# Designing a minibinder against Mini-ribonuclease 3

Target, Mini-ribonuclease 3 from Eubacteriales (possibly one domain of it): MELVQMKPLALAFVGDCVYELYIRNYLITERFRDVNELHRKSVFFVKAKAQSYILHELEAELQEEERNIVRRGRNAHPHTVPKNADVADYRLATAYETLIGYLYLAGDRERLAYILERSVAIGSLRNE

Starting binder, 77 residues: QSLPDMMLEGVAALMAALGASDDMIEQFEDVKEGYEYMKEKGHPDLIAIMMIDKFRRRLLRRYGLLPPSDDDDDDFQ

The predicted pose of the binder on its target:
Amino acid sequence: MELVQMKPLALAFVGDCVYELYIRNYLITERFRDVNELHRKSVFFVKAKAQSYILHELEAELQEEERNIVRRGRNAHPHTVPKNADVADYRLATAYETLIGYLYLAGDRERLAYILERSVAIGSLRNE
Amino acid sequence: QSLPDMMLEGVAALMAALGASDDMIEQFEDVKEGYEYMKEKGHPDLIAIMMIDKFRRRLLRRYGLLPPSDDDDDDFQ
Repeated sequence: MELVQMKPLALAFVGDCVYELYIRNYLITERFRDVNELHRKSVFFVKAKAQSYILHELEAELQEEERNIVRRGRNAHPHTVPKNADVADYRLATAYETLIGYLYLAGDRERLAYILERSVAIGSLRNE
Repeated sequence: QSLPDMMLEGVAALMAALGASDDMIEQFEDVKEGYEYMKEKGHPDLIAIMMIDKFRRRLLRRYGLLPPSDDDDDDFQ
């Protein structure tokens, strides 16, 4: 199976894990305090509203192929939506995770690292 | 047999025992597609293990077998 043929929601499952691992590693190395604070701060970065904001701010920096991946993720039609989710935020968060999953599986380590670093910078400014 | 393969077999058995809904079955197919690609391309197992375990916990919460999570995307209708 070629990567471009993968379902966006399959890519999003991968991206969800990649991003959460990156965020937890970032928080441990930069702002480590205790386990409960680490968890609460990680939720701040990975919740749907945060990912939605981050993707919106990233869009101008995306390459054409990445924009196509984001569009496919945004247009994916899941059977259900989380009870407490804003639907627009959920769709953009899914698109963000689809992008991260795509970059991870494509093996473009430098591009993935850049996008993840930008994501943290943007997400941190949202908190200000 | 690898750890992710064993985990997938366990989740499949759990879904059968619970009578999992069509939306959970479809999500499981997406998880398996992600893992199958990673396995075929030789990616390390870490992301696959994490992904399958996150889905397993989501499944258990959906059927009342784990308490709610403070992650905002775990509770589906």

The target's site is largely helical. A nonpolar stretch runs through A10, F13, V14, C17 and V18, with Y104 and L105 alongside and the charged K7, D16 and E20 at its margins. A target loop, H79 to N84, adds more surface. The binder meets all this with helices 2 and 3, the loop between them, and an acidic C-terminal tail.

Every structure and binding outcome here is computed, not measured. Each variant is built on the current lead, initially the starting binder, and compared with it.

## E26→P and D70→E

The predicted effect of E26→P with D70→E on binding is negligible. In helix 2, proline still touches target H79 but loses the glutamate's hydrogen bond to it. In the tail, E70 gives up the hydrogen bond that D70 makes to target H39. Neither bond appears essential, and the lead stays unchanged.

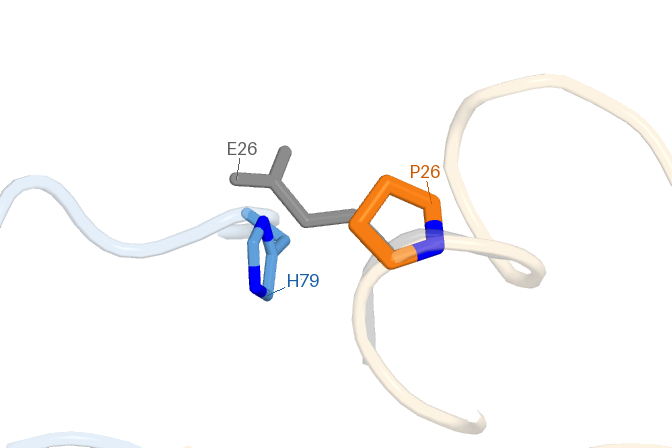
E26→P beside target H79, with the old side chain gray, the new one orange and the target blue. The close-ups each come from a single predicted structure, whose polar contacts are dashed; some don't hold up in repeat predictions, and the text doesn't count them.

## D72→L

Modelled binding after D72→L is on par with the current lead's. The tail aspartate only grazes target A48 and P82, while leucine rests against target V46. Binder Q27 and D30 also pick up contacts with target H79. These additions bring no clear advantage, and the leucine is not kept.

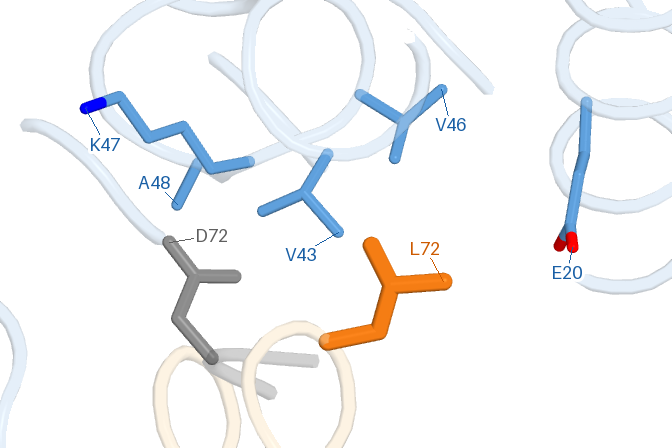
D72→L with target V43, V46, K47 and A48.

## E33→P and D70→Y

The variant with E33→P and D70→Y is predicted to engage the target less strongly than the current lead. Binder E33 holds target K7 through a salt bridge and a hydrogen bond to its backbone. Proline loses both, touching only target M6 and A10. Y70 drops the bond to target H39, and the binder shifts position. Since losing that bond is tolerated in the D70→E variant, the mid-helix proline is the likelier cause.

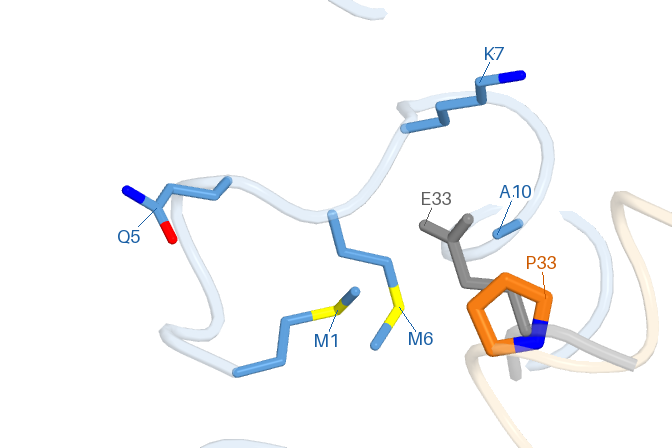
E33→P with target M1, M6, K7 and A10.

## M50→Y and K54→F

Together, M50→Y and K54→F are predicted to be very detrimental to binding. In the lead's helix 3, M50 lies against target C17, E20 and L21, while K54 forms salt bridges with target D16 and E20. The variant cannot be placed reliably on the target. Plausibly, phenylalanine leaves those acids without a partner, or a rigid tyrosine cannot fit where a flexible methionine does.

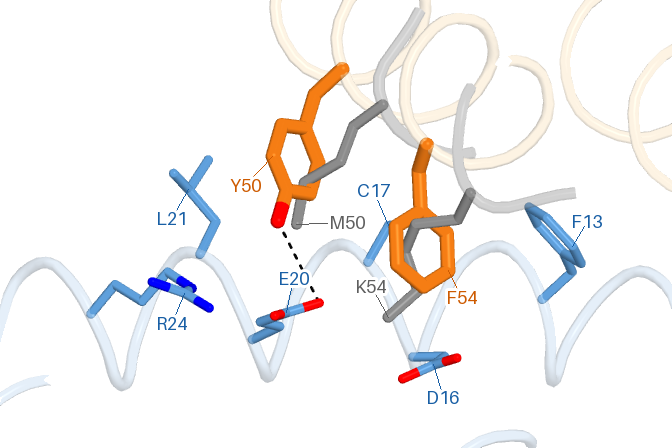
M50→Y and K54→F with target D16, C17, E20 and L21.

## D23→N and D30→Q

With D23→N and D30→Q, we'd expect weaker binding than the current lead's. Both remove a negative charge from helix 2. Position 23 moves its contact from target T80 to H79. Q30 still lies against target L9, A10 and F13, but loses the salt bridge to K7. That missing charge pair is the simplest explanation, though neither replacement is tested alone.

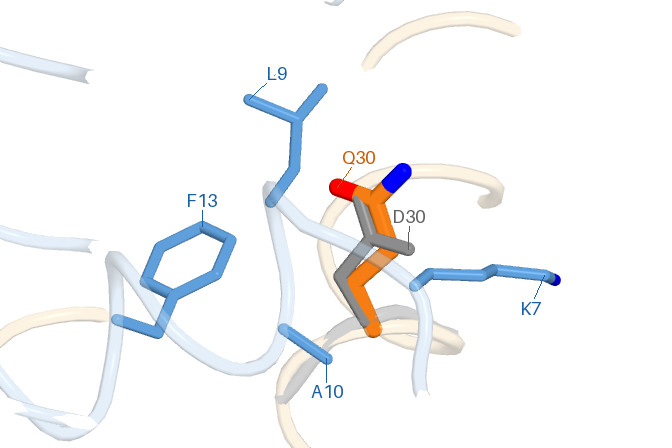
D30→Q with target K7, L9, A10 and F13.

## D73→I

The thing to know about D73→I is that it leaves predicted binding about where it was. The tail's D73 sits near target D16 and E97, all negatively charged. Isoleucine removes that apparent repulsion and touches target V46, yet earns no place in the lead. Perhaps a mobile, solvated tail pays little for the like charges to begin with.

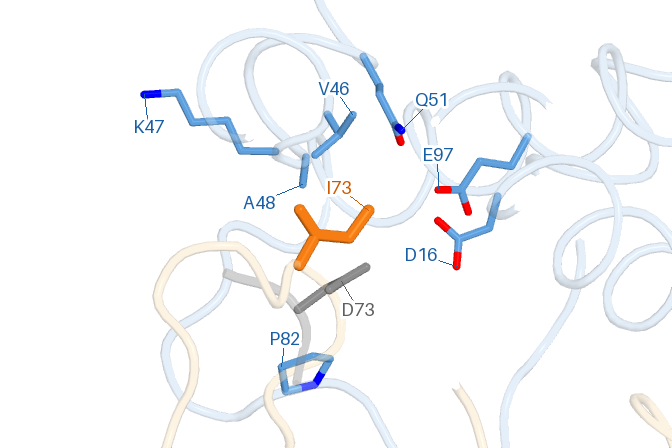
D73→I with target D16, V46, A48 and E97.

## D75→N

The computed effect of D75→N on binding is favorable, and this variant becomes the current lead. Where the aspartate only brushes target P82 and K83, N75 makes a backbone-to-backbone hydrogen bond with K83. Elsewhere, binder D71 meets target V43, binder D73 bonds to the backbone of target A48 and leaves the vicinity of E97, and binder R58 reaches target F13. Because the bond at 75 uses main-chain atoms, the side chain probably acts indirectly: one less charge may let the acidic tail settle.

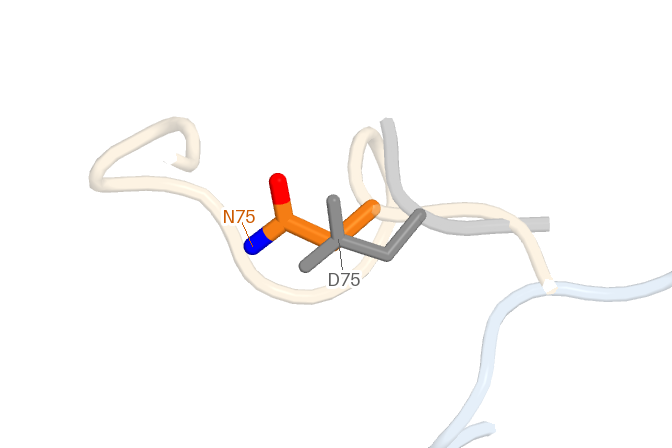
D75→N, with no target residue near enough to be drawn.

## I47→Y and N75→S

Predicted binding after I47→Y and N75→S is far worse than the current lead's. In the lead, I47 of helix 3 nestles among target C17, V18 and Y104, and N75 bonds to target K83. No dependable arrangement emerges for the variant. Tyrosine may be too large for that nonpolar spot, although serine could also unsettle the tail.

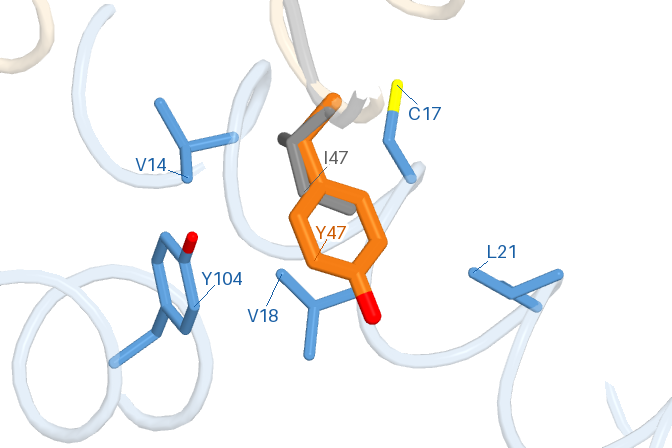
I47→Y with target V14, C17, V18, L21 and Y104.

## V31→A and D72→T

The variant carrying V31→A and D72→T is modelled as engaging the target much less strongly than the current lead. In helix 2, alanine still touches target F13, but has less surface to offer than valine. T72 loses the aspartate's glancing contacts with target P82 and N84, and the tail's backbone bond to target K83 disappears. Thinner packing, a disturbed tail or both could be responsible.

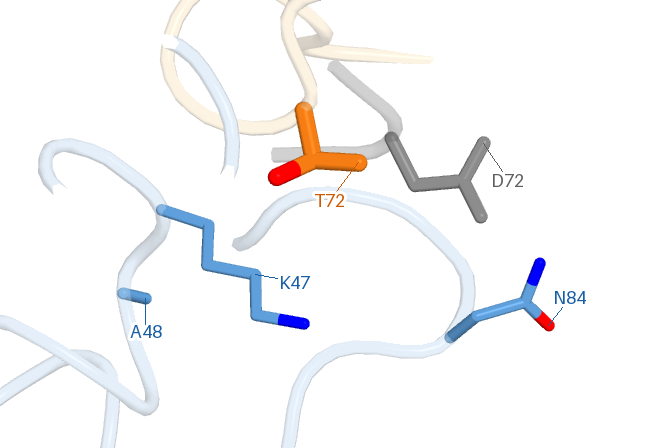
D72→T with target K47, A48 and N84.

## K41→A

Applied to this binder, K41→A is predicted to be neutral for binding. This helix 2 lysine only skims target M1, and alanine makes no lasting contact, so there seems to be little to lose. The lead keeps K41.

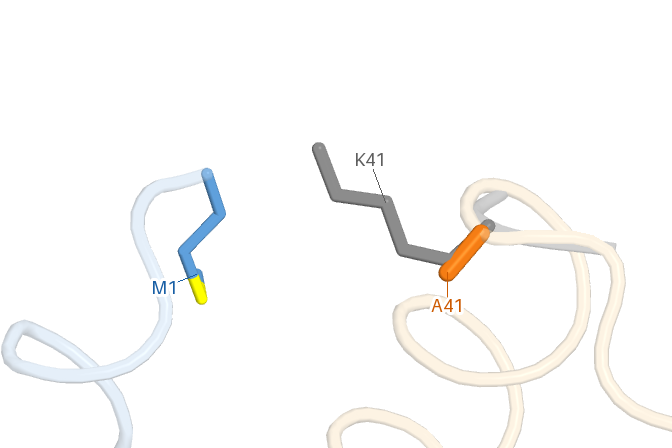
K41→A with target M1.

## M50→W and M51→L

For M50→W with M51→L, we'd expect much weaker binding than the current lead's. W50 keeps the contacts with target C17 and E20 and adds R24. L51 retains target F13 and C17 but loses V14, while binder I47 comes away from target C17. A bulky ring and a branched side chain may fit this surface less closely than two adaptable methionines, however hydrophobic they are.

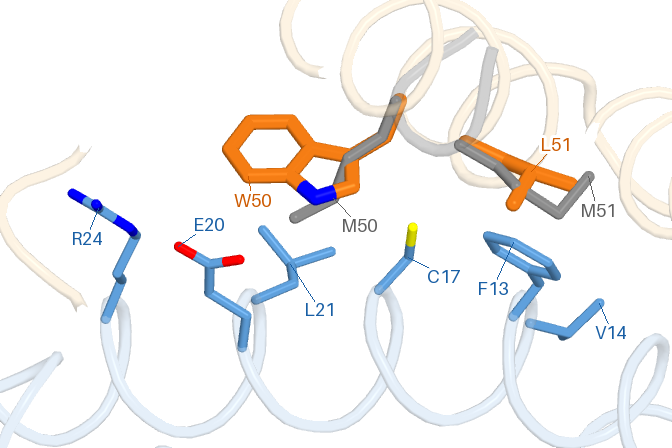
M50→W and M51→L with target F13, V14, C17, E20 and R24.

## E33→F and F76→A

E33→F with F76→A greatly weakens the predicted interaction. F33 touches target M1 and M6, but cannot reproduce the glutamate's salt bridge or hydrogen bond to K7. In the tail, alanine gives up the ring's contacts with target T80, V81 and P82. Two separate footholds go at once, so their shares of the loss are unknown.

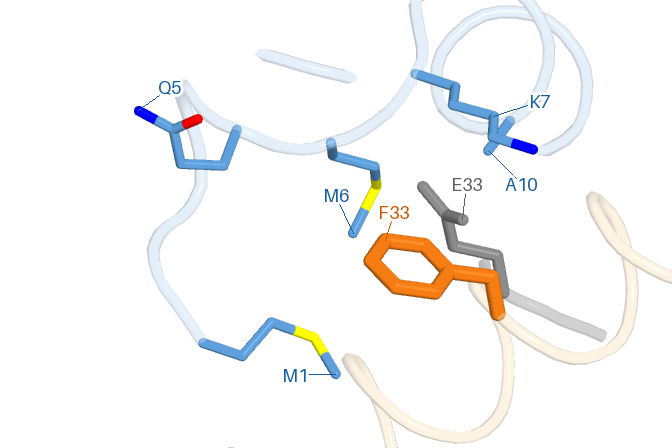
E33→F with target M1, M6, K7 and A10.

## Y37→D

The predicted effect of Y37→D on binding is strongly unfavorable. From helix 2, the tyrosine covers target L3, M6 and L105; with aspartate, the binder has no reliable placement. This single replacement suggests that the patch needs a sizeable nonpolar partner, a role that a short, charged side chain fills poorly.

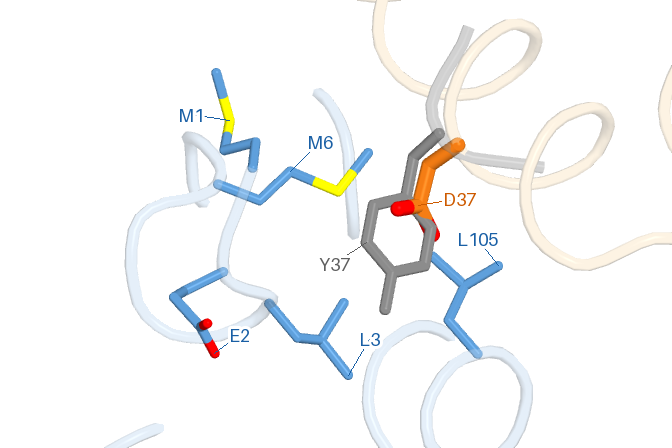
Y37→D with target L3, M6 and L105.

## H43→F and D53→E

Computed binding after H43→F and D53→E is better than the current lead's, so both are carried forward alongside N75. In the loop between the helices, histidine touches target L105, whereas phenylalanine lies against both Y104 and L105. Position 53 in helix 3 makes no sustained target contact either way. A more hydrophobic ring on a nonpolar patch is an appealing explanation, but glutamate also favors helices more than aspartate does and may contribute.

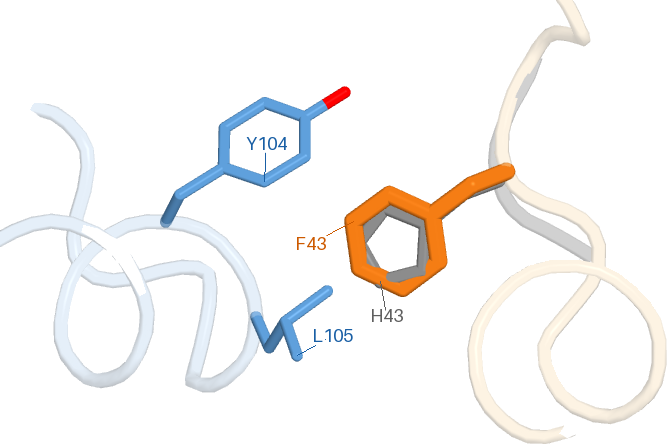
H43→F with target Y104 and L105.

## Q27→F and R58→K

The variant with Q27→F and R58→K is expected to engage the target less strongly than the current lead. Both positions, in helices 2 and 3 respectively, still touch target F13, and F27 adds target H79. However, binder E26 loses its hold on H79, and binder D30 no longer touches F13. The new ring may displace its neighbors, though the shorter lysine cannot be ruled out.

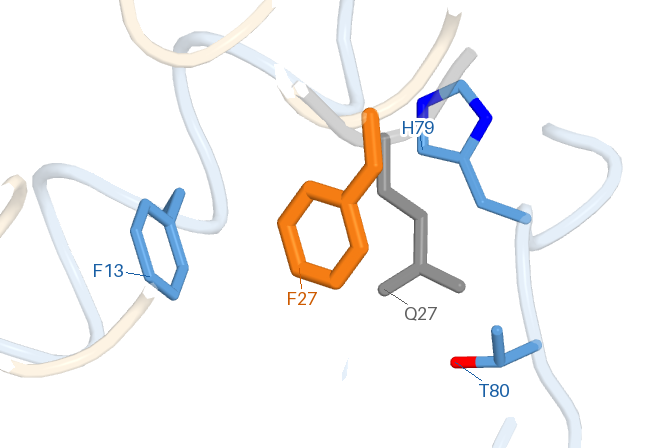
Q27→F with target F13, H79 and T80.

## D71→Y

D71→Y is predicted to make little difference to binding. The tail tyrosine keeps the aspartate's contact with target V43, adds V46, and forms hydrogen bonds to target R24 and S42. The richer contacts don't explain the flat result, and the lead retains D71.

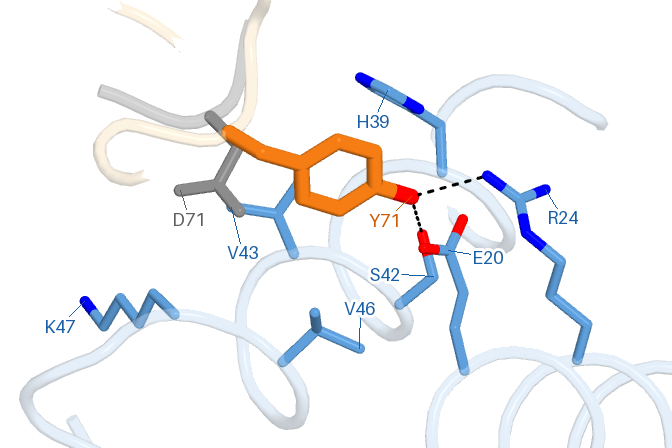
D71→Y with target R24, S42, V43 and V46.

## R58→P

For R58→P, we'd expect far weaker binding than the current lead's. Arginine leans on target F13, and proline loses that contact. The tail also rearranges: binder D71 leaves target V43 and takes over from D70 in bonding to target H39, while binder D73 loses its bond to target A48. Proline lacks a backbone NH, so it may distort helix 3 and misdirect the tail beyond it.

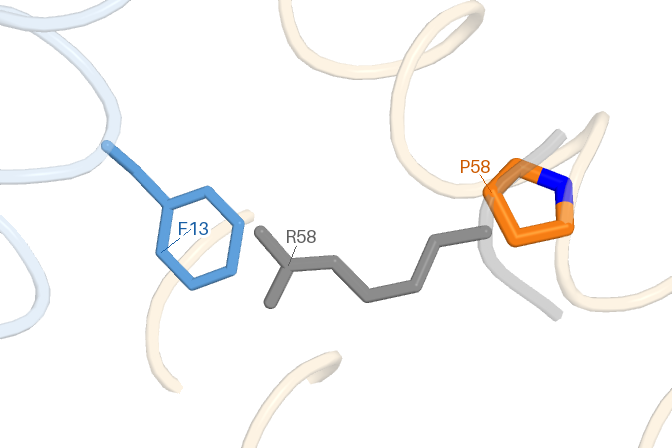
R58→P with target F13.

## Q27→A and K41→H

Q27→A with K41→H leaves the modelled strength of the interaction essentially unchanged, and neither is kept. Position 27 trades target F13 for H79, while H41 gains only a faint contact with target M1. Binder R58 adds a hydrogen bond to target T80, and binder Q77 meets target K83. Neither original side chain seems indispensable.

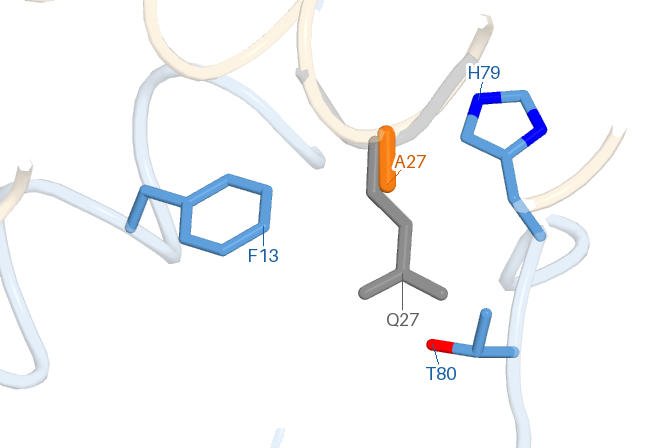
Q27→A with target F13, H79 and T80.

## The final design: H43→F, D53→E and D75→N

The best design overall carries these three replacements. It is predicted to bind better than the starting binder, and its interface is modelled with confidence.

Final sequence: QSLPDMMLEGVAALMAALGASDDMIEQFEDVKEGYEYMKEKGFPDLIAIMMIEKFRRRLLRRYGLLPPSDDDDDNFQ

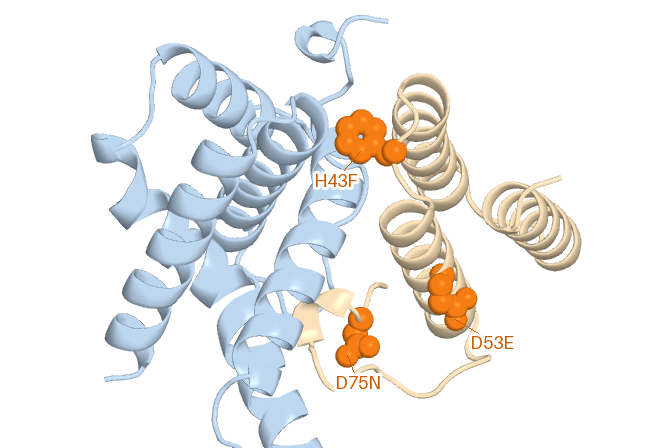
The whole final complex, with the target pale blue, the binder pale orange and the side chains that differ from the start as orange spheres.

## What this target wants

The predictions favor a closely fitted nonpolar face. That means aromatics at binder positions 37 and 43 around target L105, with binder V31, I47, M50 and M51 along the target helix bearing F13 and C17. The evidence is most direct for Y37, since the others change only in pairs.

Around that face, they favor complementary charges: acidic binder D30 and E33 for target K7, and basic binder K54 for target D16 and E20. In the tail, they favor a neutral asparagine at 75, with F76 kept against target T80 to P82. Adding larger side chains at binder positions 71, 72 or 73 brings no predicted gain.

The clearest things to avoid are aspartate at binder position 37 and proline at 58. The paired variants also argue against proline at 33, bulky rings at 47 or 50, and giving up the salt bridges.